# Changing a nanobody's interface with a bacterial nucleotidyltransferase domain protein

The target, a bacterial nucleotidyltransferase domain-containing protein: MEREEVIREACGVIRRHLPATEFKVFLFGSWAKHTAEPASDIDLAVLGPKALDDMLLLRLQEEIAAIPTLRRIDVVDLHRTDERFRQEVLSHGQPL

The starting nanobody, numbered sequentially: EVQLVESGGGLVQAGGSLRLSCVASGITDGLRLMAWYRQPPGNERDWVATIYKSFISYADSVKGRFTVSRDNAKNTLYLQMNSLEPEDTATYYCWDMRRLIWGQGTLVTVSS

Predicted starting complex, target first:
């Protein structure tokens, strides 16, 4: 499964739970890839009107982890990060 | 089961240094999106630093004095604290933003 297809599948999982009318989704991390980190990792961020319920966020991560790929996929709620990290994602992340 | 355990806290005089460690157990996929927070006595937890791959950010109050680093081979996050001030007195916690888990904390006391 190619990287772009994995991204589409992961975004599909997110959109089944989090409607596009209320939630933004970003692909991030390409701007921070300067170490031995795998180039194929997929990092996704969500931003809604308020922080996601913890159980919902953990369920999203679990459903995304079930995608048949060897790629690591992370989902983070931007309401649960510090302001500086959030602004970096909003400024340099790719909207999905 | 994933657990985060901080260590390295203690009593130190102002101007001194300490290095805190946060060891993650039960992790096979590395530490990716981590932060340090601190809770001064009688106060709320305050953000200290975030590390994500090569991206690192610090709260203004610690910038230039504190350095975060990571050793993925040991699943360990570090906080090097230099030029400590009494205002740095707090319980320090590591936070895994992906897994939504906190460590148990390590107390740092800076005396004047």
């Amino acid at each position: 499964m190619e990287r772009e297809e994995v991204i589409r599948e992961a975004c599909g999982v997110i959109r089944r739970h989090l409607p596009a009318t209320e939630f933004k989704v970003f692909l991030f991390g390409s701007w921070a890839k300067h170490t031995a980190e795998p180039a194929s990792d997929i990092d996704l961020a969500v931003l809604g009107p308020k922080a996601l319920d913890d159980m919902l966020l953990l369920r999203l991560q679990e459903e995304i982890a079930a995608i048949p790929t060897l790629r690591r996929i992370d989902v983070v709620d931007l309401h649960r990060t510090d302001e500086r990290f959030r602004q970096e994602v909003l400024s340099h992340g790719q909207p999905l | 089961e994933v657990q985060l355990v901080e260590s390295g806290g203690g009593l130190v005089q102002a101007g001194g240094s300490l290095r805190l460690s946060c060891v993650a157990s039960g992790i096979t996929d590395g530490l990716r999106l981590m932060a340090w927070y601190r809770q001064p006595p009688g106060n709320e937890r305050d953000w200290v630093a975030t590390i994500y791959k090569s991206f690192i950010s610090y709260a203004d109050s610690v910038k230039g004095r504190f350095t975060v680093s990571r050793d993925n081979a040991k699943n360990t996050l570090y906080l090097q604290m230099n030029s400590l001030e009494p205002e740095d007195t707090a319980t320090y916690y590591c936070w895994d933003m992906r897994r939504l888990i906190w460590g148990q904390g390590t107390l740092v006391t800076v005396s004047s």

All structures and binding changes here are a model's predictions, not measurements.

## The CDR loops and their target contacts

Q: The starting nanobody is the current lead. Its Y52 rests against target F28, G29, A32, D43 and F85, hydrogen-bonding to D43, while its F55 meets target W31, F85 and E88. Is there any binding penalty from Y52->N/F55->H?

A: Yes, a large predicted penalty, and the model cannot place the candidate reliably. Shrinking both CDR2 side chains probably sacrifices aromatic packing, though neither can be blamed alone.

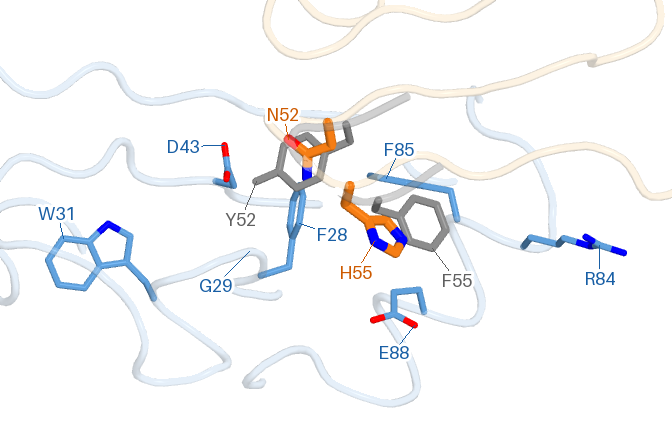
Y52->N/F55->H near target F28, W31 and F85, with old side chains gray, new ones orange and target residues blue. The close-ups each come from a single predicted structure, whose polar contacts are dashed; the text goes by what most predictions agree on, which may be fewer bonds.

Q: Binder S54 hydrogen-bonds to the target's A32 backbone and touches its H34; binder L100 lies against target D54, L57 and L58. What does S54->N/L100->Y do to affinity?

A: It sharply lowers predicted affinity, leaving no dependable pose. Tyrosine may crowd the target helix, or asparagine may spoil serine's hydrogen bond.

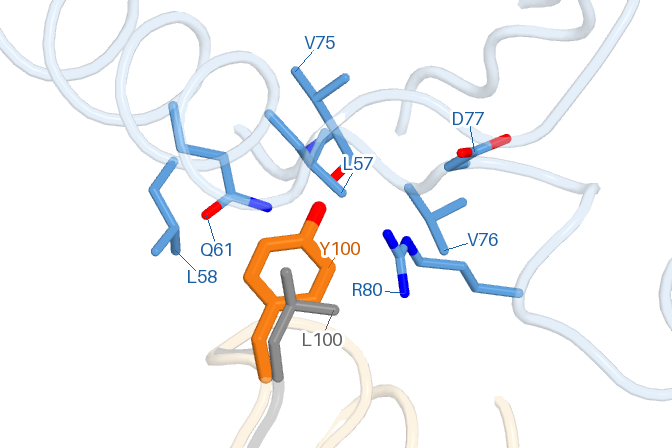
L100->Y overlaid on the lead's pose, near target L57, L58 and R80.

Q: Binder F55 contacts target W31, F85 and E88, and binder Y58 makes a backbone hydrogen bond with target R84. Is F55->Q/Y58->W a stronger binder?

A: No, it is predicted to bind about as well, so the lead stays. Q55 only grazes target K33, while W58 keeps the backbone bond. The contacts don't explain why losing the ring at 55 costs so little.

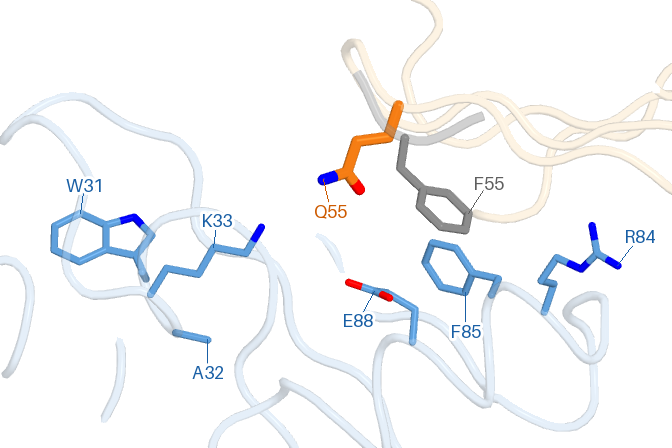
F55->Q near target W31, K33 and F85.

Q: In CDR1, D29 has a backbone hydrogen bond with target R72. Does D29->N carry a penalty?

A: None is predicted, and no bonus either, so it is not kept. N29 retains the bond and leans on R72, suggesting the negative charge is dispensable.

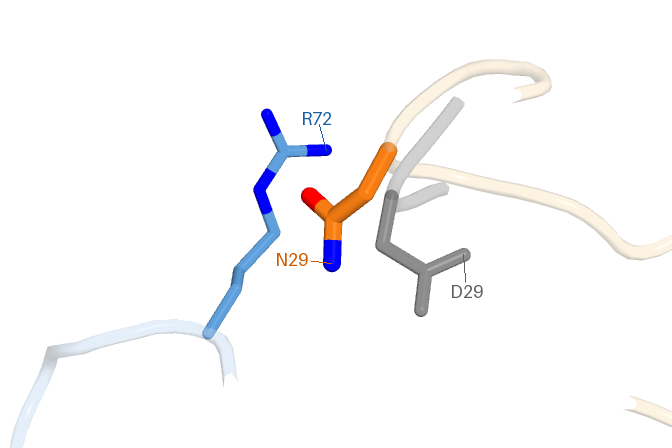
D29->N beside target R72.

Q: Binder S57 sits against target R84. How does S57->I affect affinity?

A: Predicted affinity is about unchanged, and serine stays. I57 reaches target F85 as well as R84, but binder F55 loses its F85 contact, so the two may simply trade places.

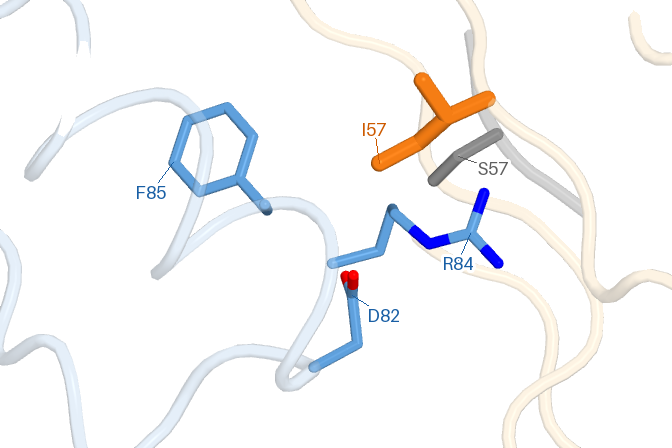
S57->I near target D82, R84 and F85.

Q: Binder Y58 holds target R84 through a backbone hydrogen bond. Does Y58->M bind more strongly?

A: No, modelled binding is similar and the lead stands. M58 keeps the bond, as tryptophan did, so side-chain identity seems to matter little here.

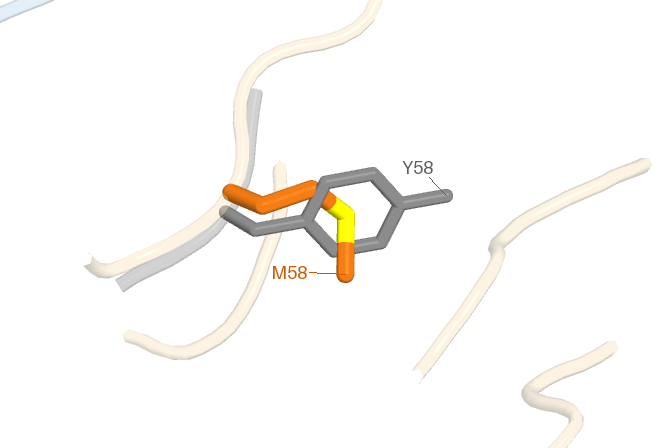
Y58->M, with no target residue close enough to draw.

Q: Binder Y52 nestles by target F28 and F85 and bonds to target D43, while binder S57 touches target R84. Is there a cost to Y52->E/S57->N?

A: Yes, a heavy predicted cost, with no trustworthy pose. Glutamate is the likelier cause, since it removes a ring and brings negative charge toward D43, but it is not tested alone.

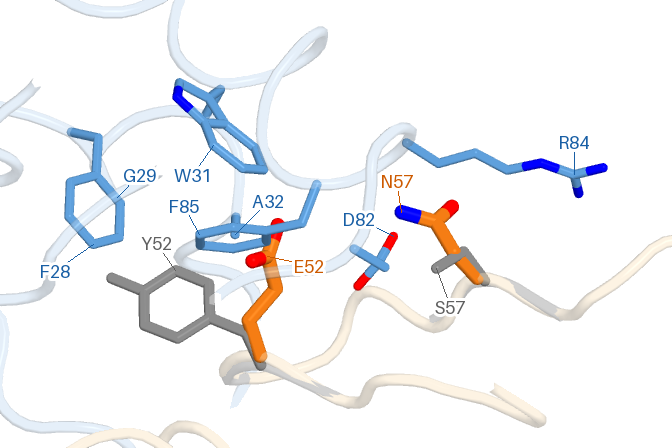
Y52->E/S57->N overlaid on the lead's pose, near target F28, R84 and F85.

Q: Binder F55 lies on target W31, F85 and E88. What happens to affinity with F55->W?

A: Predicted affinity rises, making this the current lead. W55 meets the same residues, and its broader ring may cover them better. In CDR3, W95 and L100 also gain contact with target R80, so the benefit need not be local.

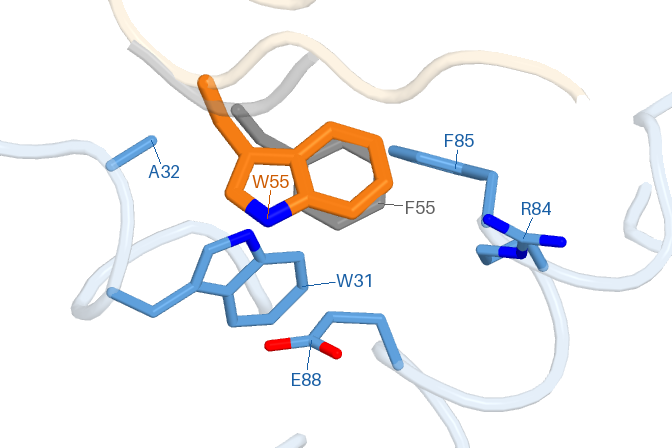
F55->W against target W31, F85 and E88.

Q: Binder Y52 now touches target F28, G29, W31, A32, D43 and F85, while binder S57 only brushes target R84. Is Y52->H/S57->D a stronger binder?

A: Yes, it is predicted to be stronger, and both changes enter the lead. H52 keeps the F28, W31 and F85 contacts and the D43 hydrogen bond, adding a backbone bond with W31. D57 forms a salt bridge with R84. A compact polar ring and a complementary charge could each help.

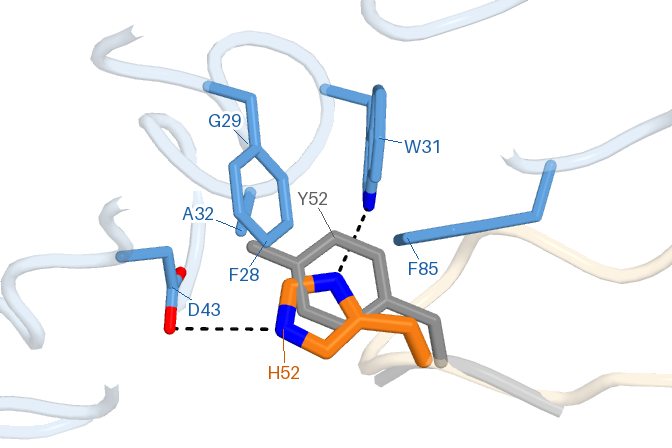
Y52->H among target F28, W31, D43 and F85.

## Around the target's acidic residues and helices

Q: Binder R99 makes only glancing contact with target L58. Any penalty from R99->E?

A: Yes, a steep one in the model, which finds no reliable pose. So faint a contact doesn't explain it; the reversed charge may be repelled by this acid-rich target.

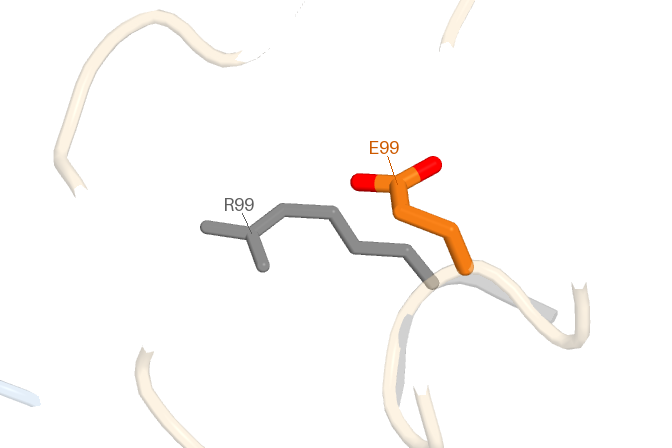
R99->E, with no target residue near enough to show.

Q: Binder K53 forms salt bridges with target D41 and D43. What does K53->L do to affinity?

A: Predicted affinity plunges and the pose becomes uncertain. Leucine cannot pair with those aspartates, and probably leaves their charge uncompensated.

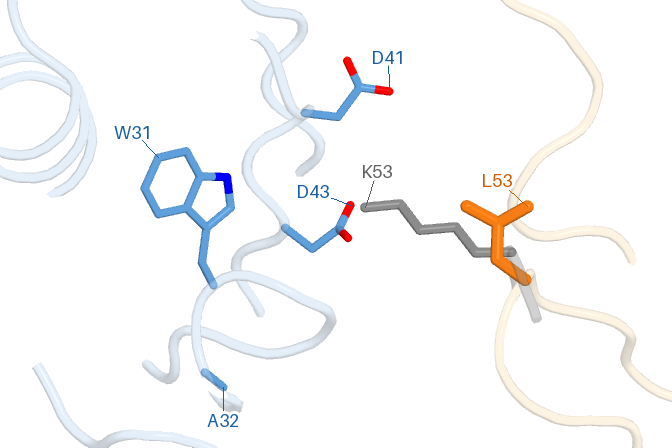
K53->L near target D41 and D43.

Q: Binder T50 hydrogen-bonds to target D82 and touches target F85. Does T50->G strengthen binding?

A: No, predicted binding is far weaker. G50 holds no lasting contact, and binder H52 gains a bond to D82 while losing target F28. Threonine seems both to grip the target and to position its neighbor.

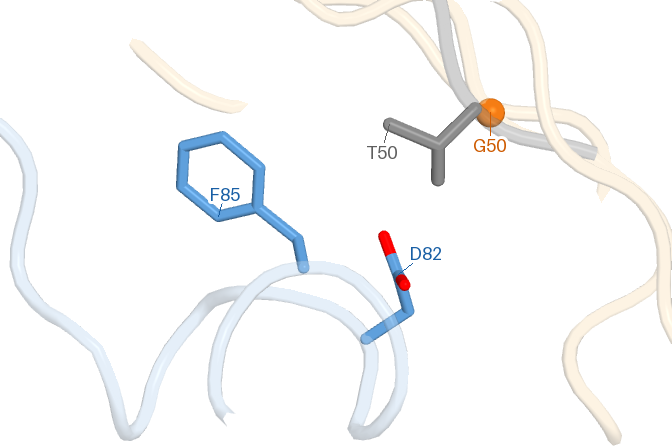
T50->G beside target D82 and F85.

Q: Binder Y58 has its backbone bond with target R84, and binder L100 rests on target D54, L57 and R80. Is there a penalty for Y58->M/L100->P?

A: Yes, a severe predicted penalty, without a credible pose. Y58->M alone was harmless in the starting design, so suspicion falls on proline, which shortens the side chain and constrains the CDR3 backbone.

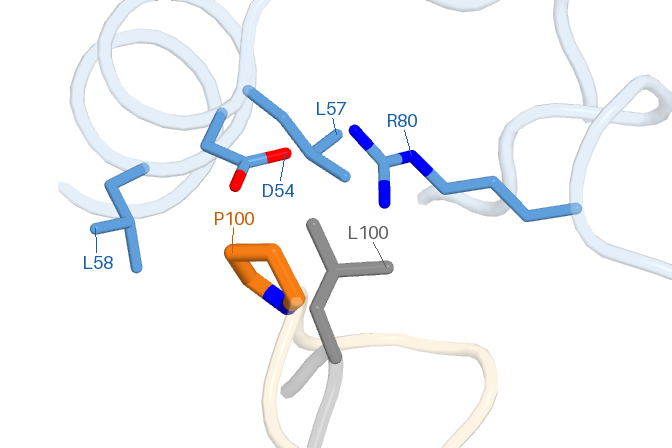
L100->P near target D54, L57, L58 and R80.

Q: Binder L33 contacts target V76 and F85. Binder R98 has a salt bridge with target D74 and a backbone bond with target Q61. How does L33->Q/R98->K affect affinity?

A: It greatly lowers predicted affinity, and no pose is convincing. Lysine preserves the charge, whereas glutamine puts a polar group on a hydrophobic patch. That makes Q33 a plausible, unproven cause.

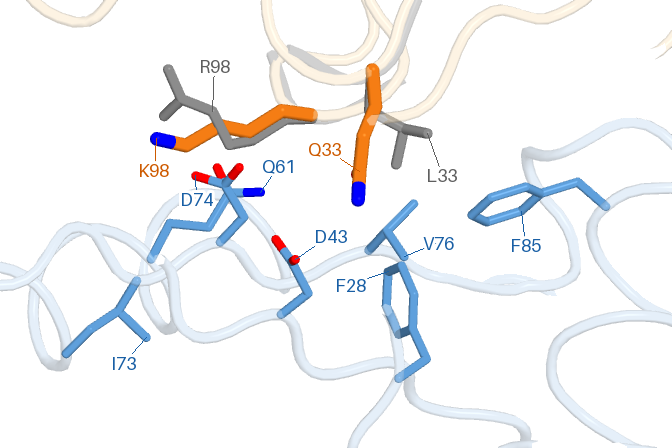
L33->Q/R98->K overlaid on the lead's pose, near target D74, V76 and F85.

Q: Binder D29 has a backbone bond with target R72, and binder L33 sits on target V76 and F85. Is D29->Q/L33->V a tighter binder?

A: No, it is predicted to be much weaker and cannot be placed with confidence. Position 29 tolerated asparagine earlier, so valine's shorter reach may be responsible, although glutamine is not cleared.

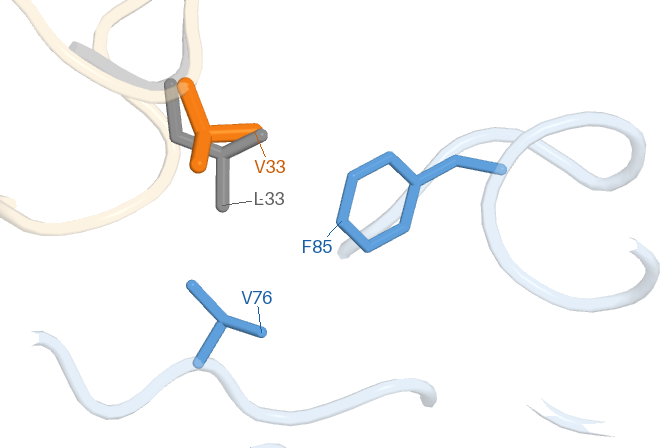
L33->V near target V76 and F85.

Q: Binder D57 forms a salt bridge with target R84. Does D57->L cost anything?

A: Yes, predicted binding drops a long way. L57 touches target R84, F85 and E88, but the salt bridge is gone and binder W55 loses R84. As with isoleucine earlier, extra nonpolar contact brings no gain; in this lead, the charge pair appears to matter more.

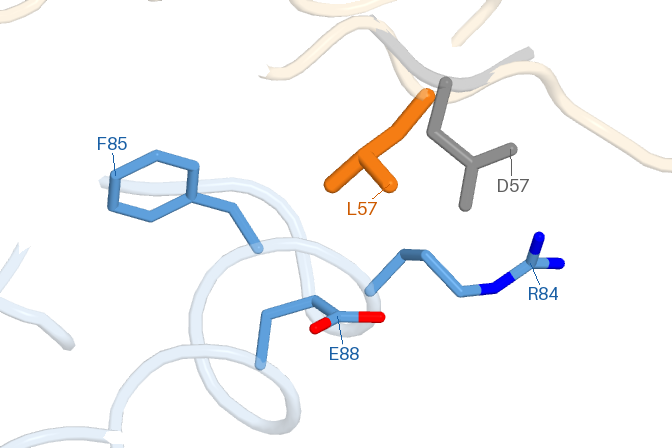
D57->L near target R84, F85 and E88.

## The target's D74 strand and W31 patch

Q: Binder R98 lies along target D74, forming a salt bridge, and has a backbone bond with target Q61. What does R98->I do to affinity?

A: It raises predicted affinity and joins the current lead. I98 keeps the Q61 bond and packs against D74 and target V76, though binder H52 loses its hydrogen bond to target D43. Nonpolar packing may be worth more here than the salt bridge, perhaps because binder R32 already pairs with D74.

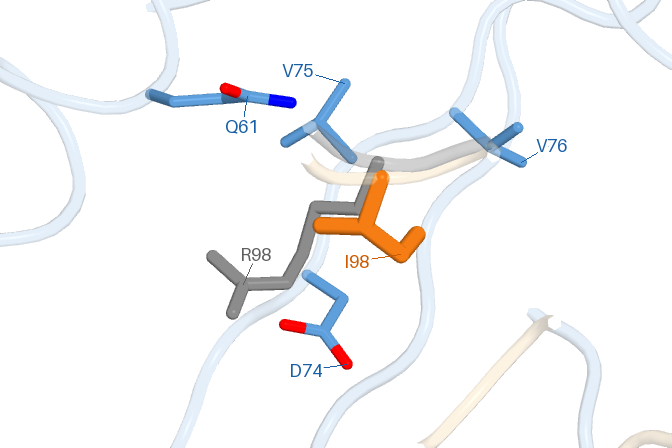
R98->I near target Q61, D74 and V76.

Q: Binder W55 spans target W31, R84, F85 and E88. Is W55->Y a stronger binder?

A: No, it is expected to bind about equally, so tryptophan stays. Y55 loses R84 but keeps the others, suggesting either ring can serve.

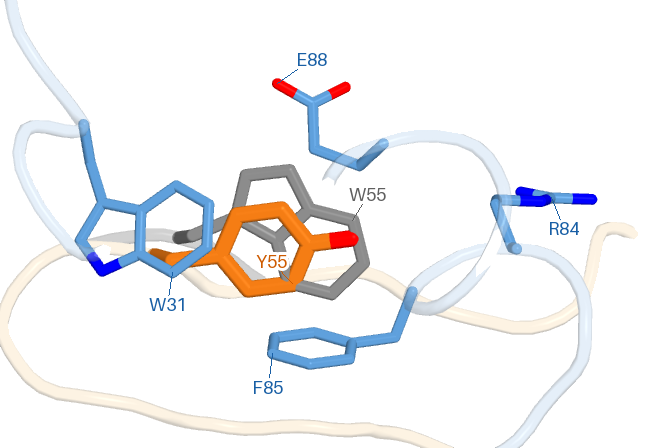
W55->Y near target W31, R84, F85 and E88.

Q: Binder R32 forms a salt bridge with target D74 and lies against the like-charged target R72. Is there any penalty from R32->I?

A: Yes, a major predicted penalty. The nanobody adopts a different pose, with I32 just skimming target Q87 and S91. Arginine's hold on D74 probably anchors the orientation despite the nearby positive charge.

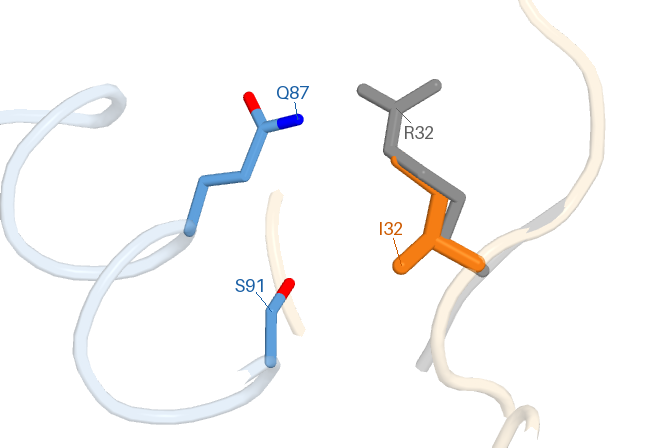
R32->I near target Q87 and S91, with the lead overlaid on the candidate's pose.

## What this target wants

The best design carries Y52->H/F55->W/S57->D/R98->I and is predicted to bind far better than the start, with a confidently modelled interface.

Its sequence: EVQLVESGGGLVQAGGSLRLSCVASGITDGLRLMAWYRQPPGNERDWVATIHKSWIDYADSVKGRFTVSRDNAKNTLYLQMNSLEPEDTATYYCWDMIRLIWGQGTLVTVSS

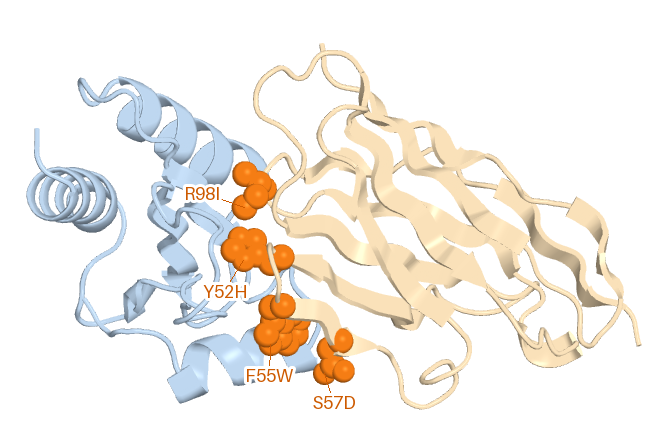
The final complex, with the target pale blue, the binder pale orange and changed side chains as orange spheres.

The predictions favor selective charge pairing: binder R32 with target D74, binder K53 with target D43, and binder D57 with target R84. Binder T50 supplies a hydrogen bond to target D82.

Around target F28, W31 and F85, they favor rings: histidine at binder 52, tested only alongside D57, and tryptophan or tyrosine at 55. Against target V76 they favor isoleucine at binder 98. The leucines at binder 33 and 100 look worth keeping, though they were only changed in pairs. Binder positions 29 and 58, which bond through the backbone, allow some variation.

The predictions argue against hydrophobic replacements at binder 32, 53 or 57, glycine at 50 and glutamate at 99, and probably against an acid at 52 or proline at 100.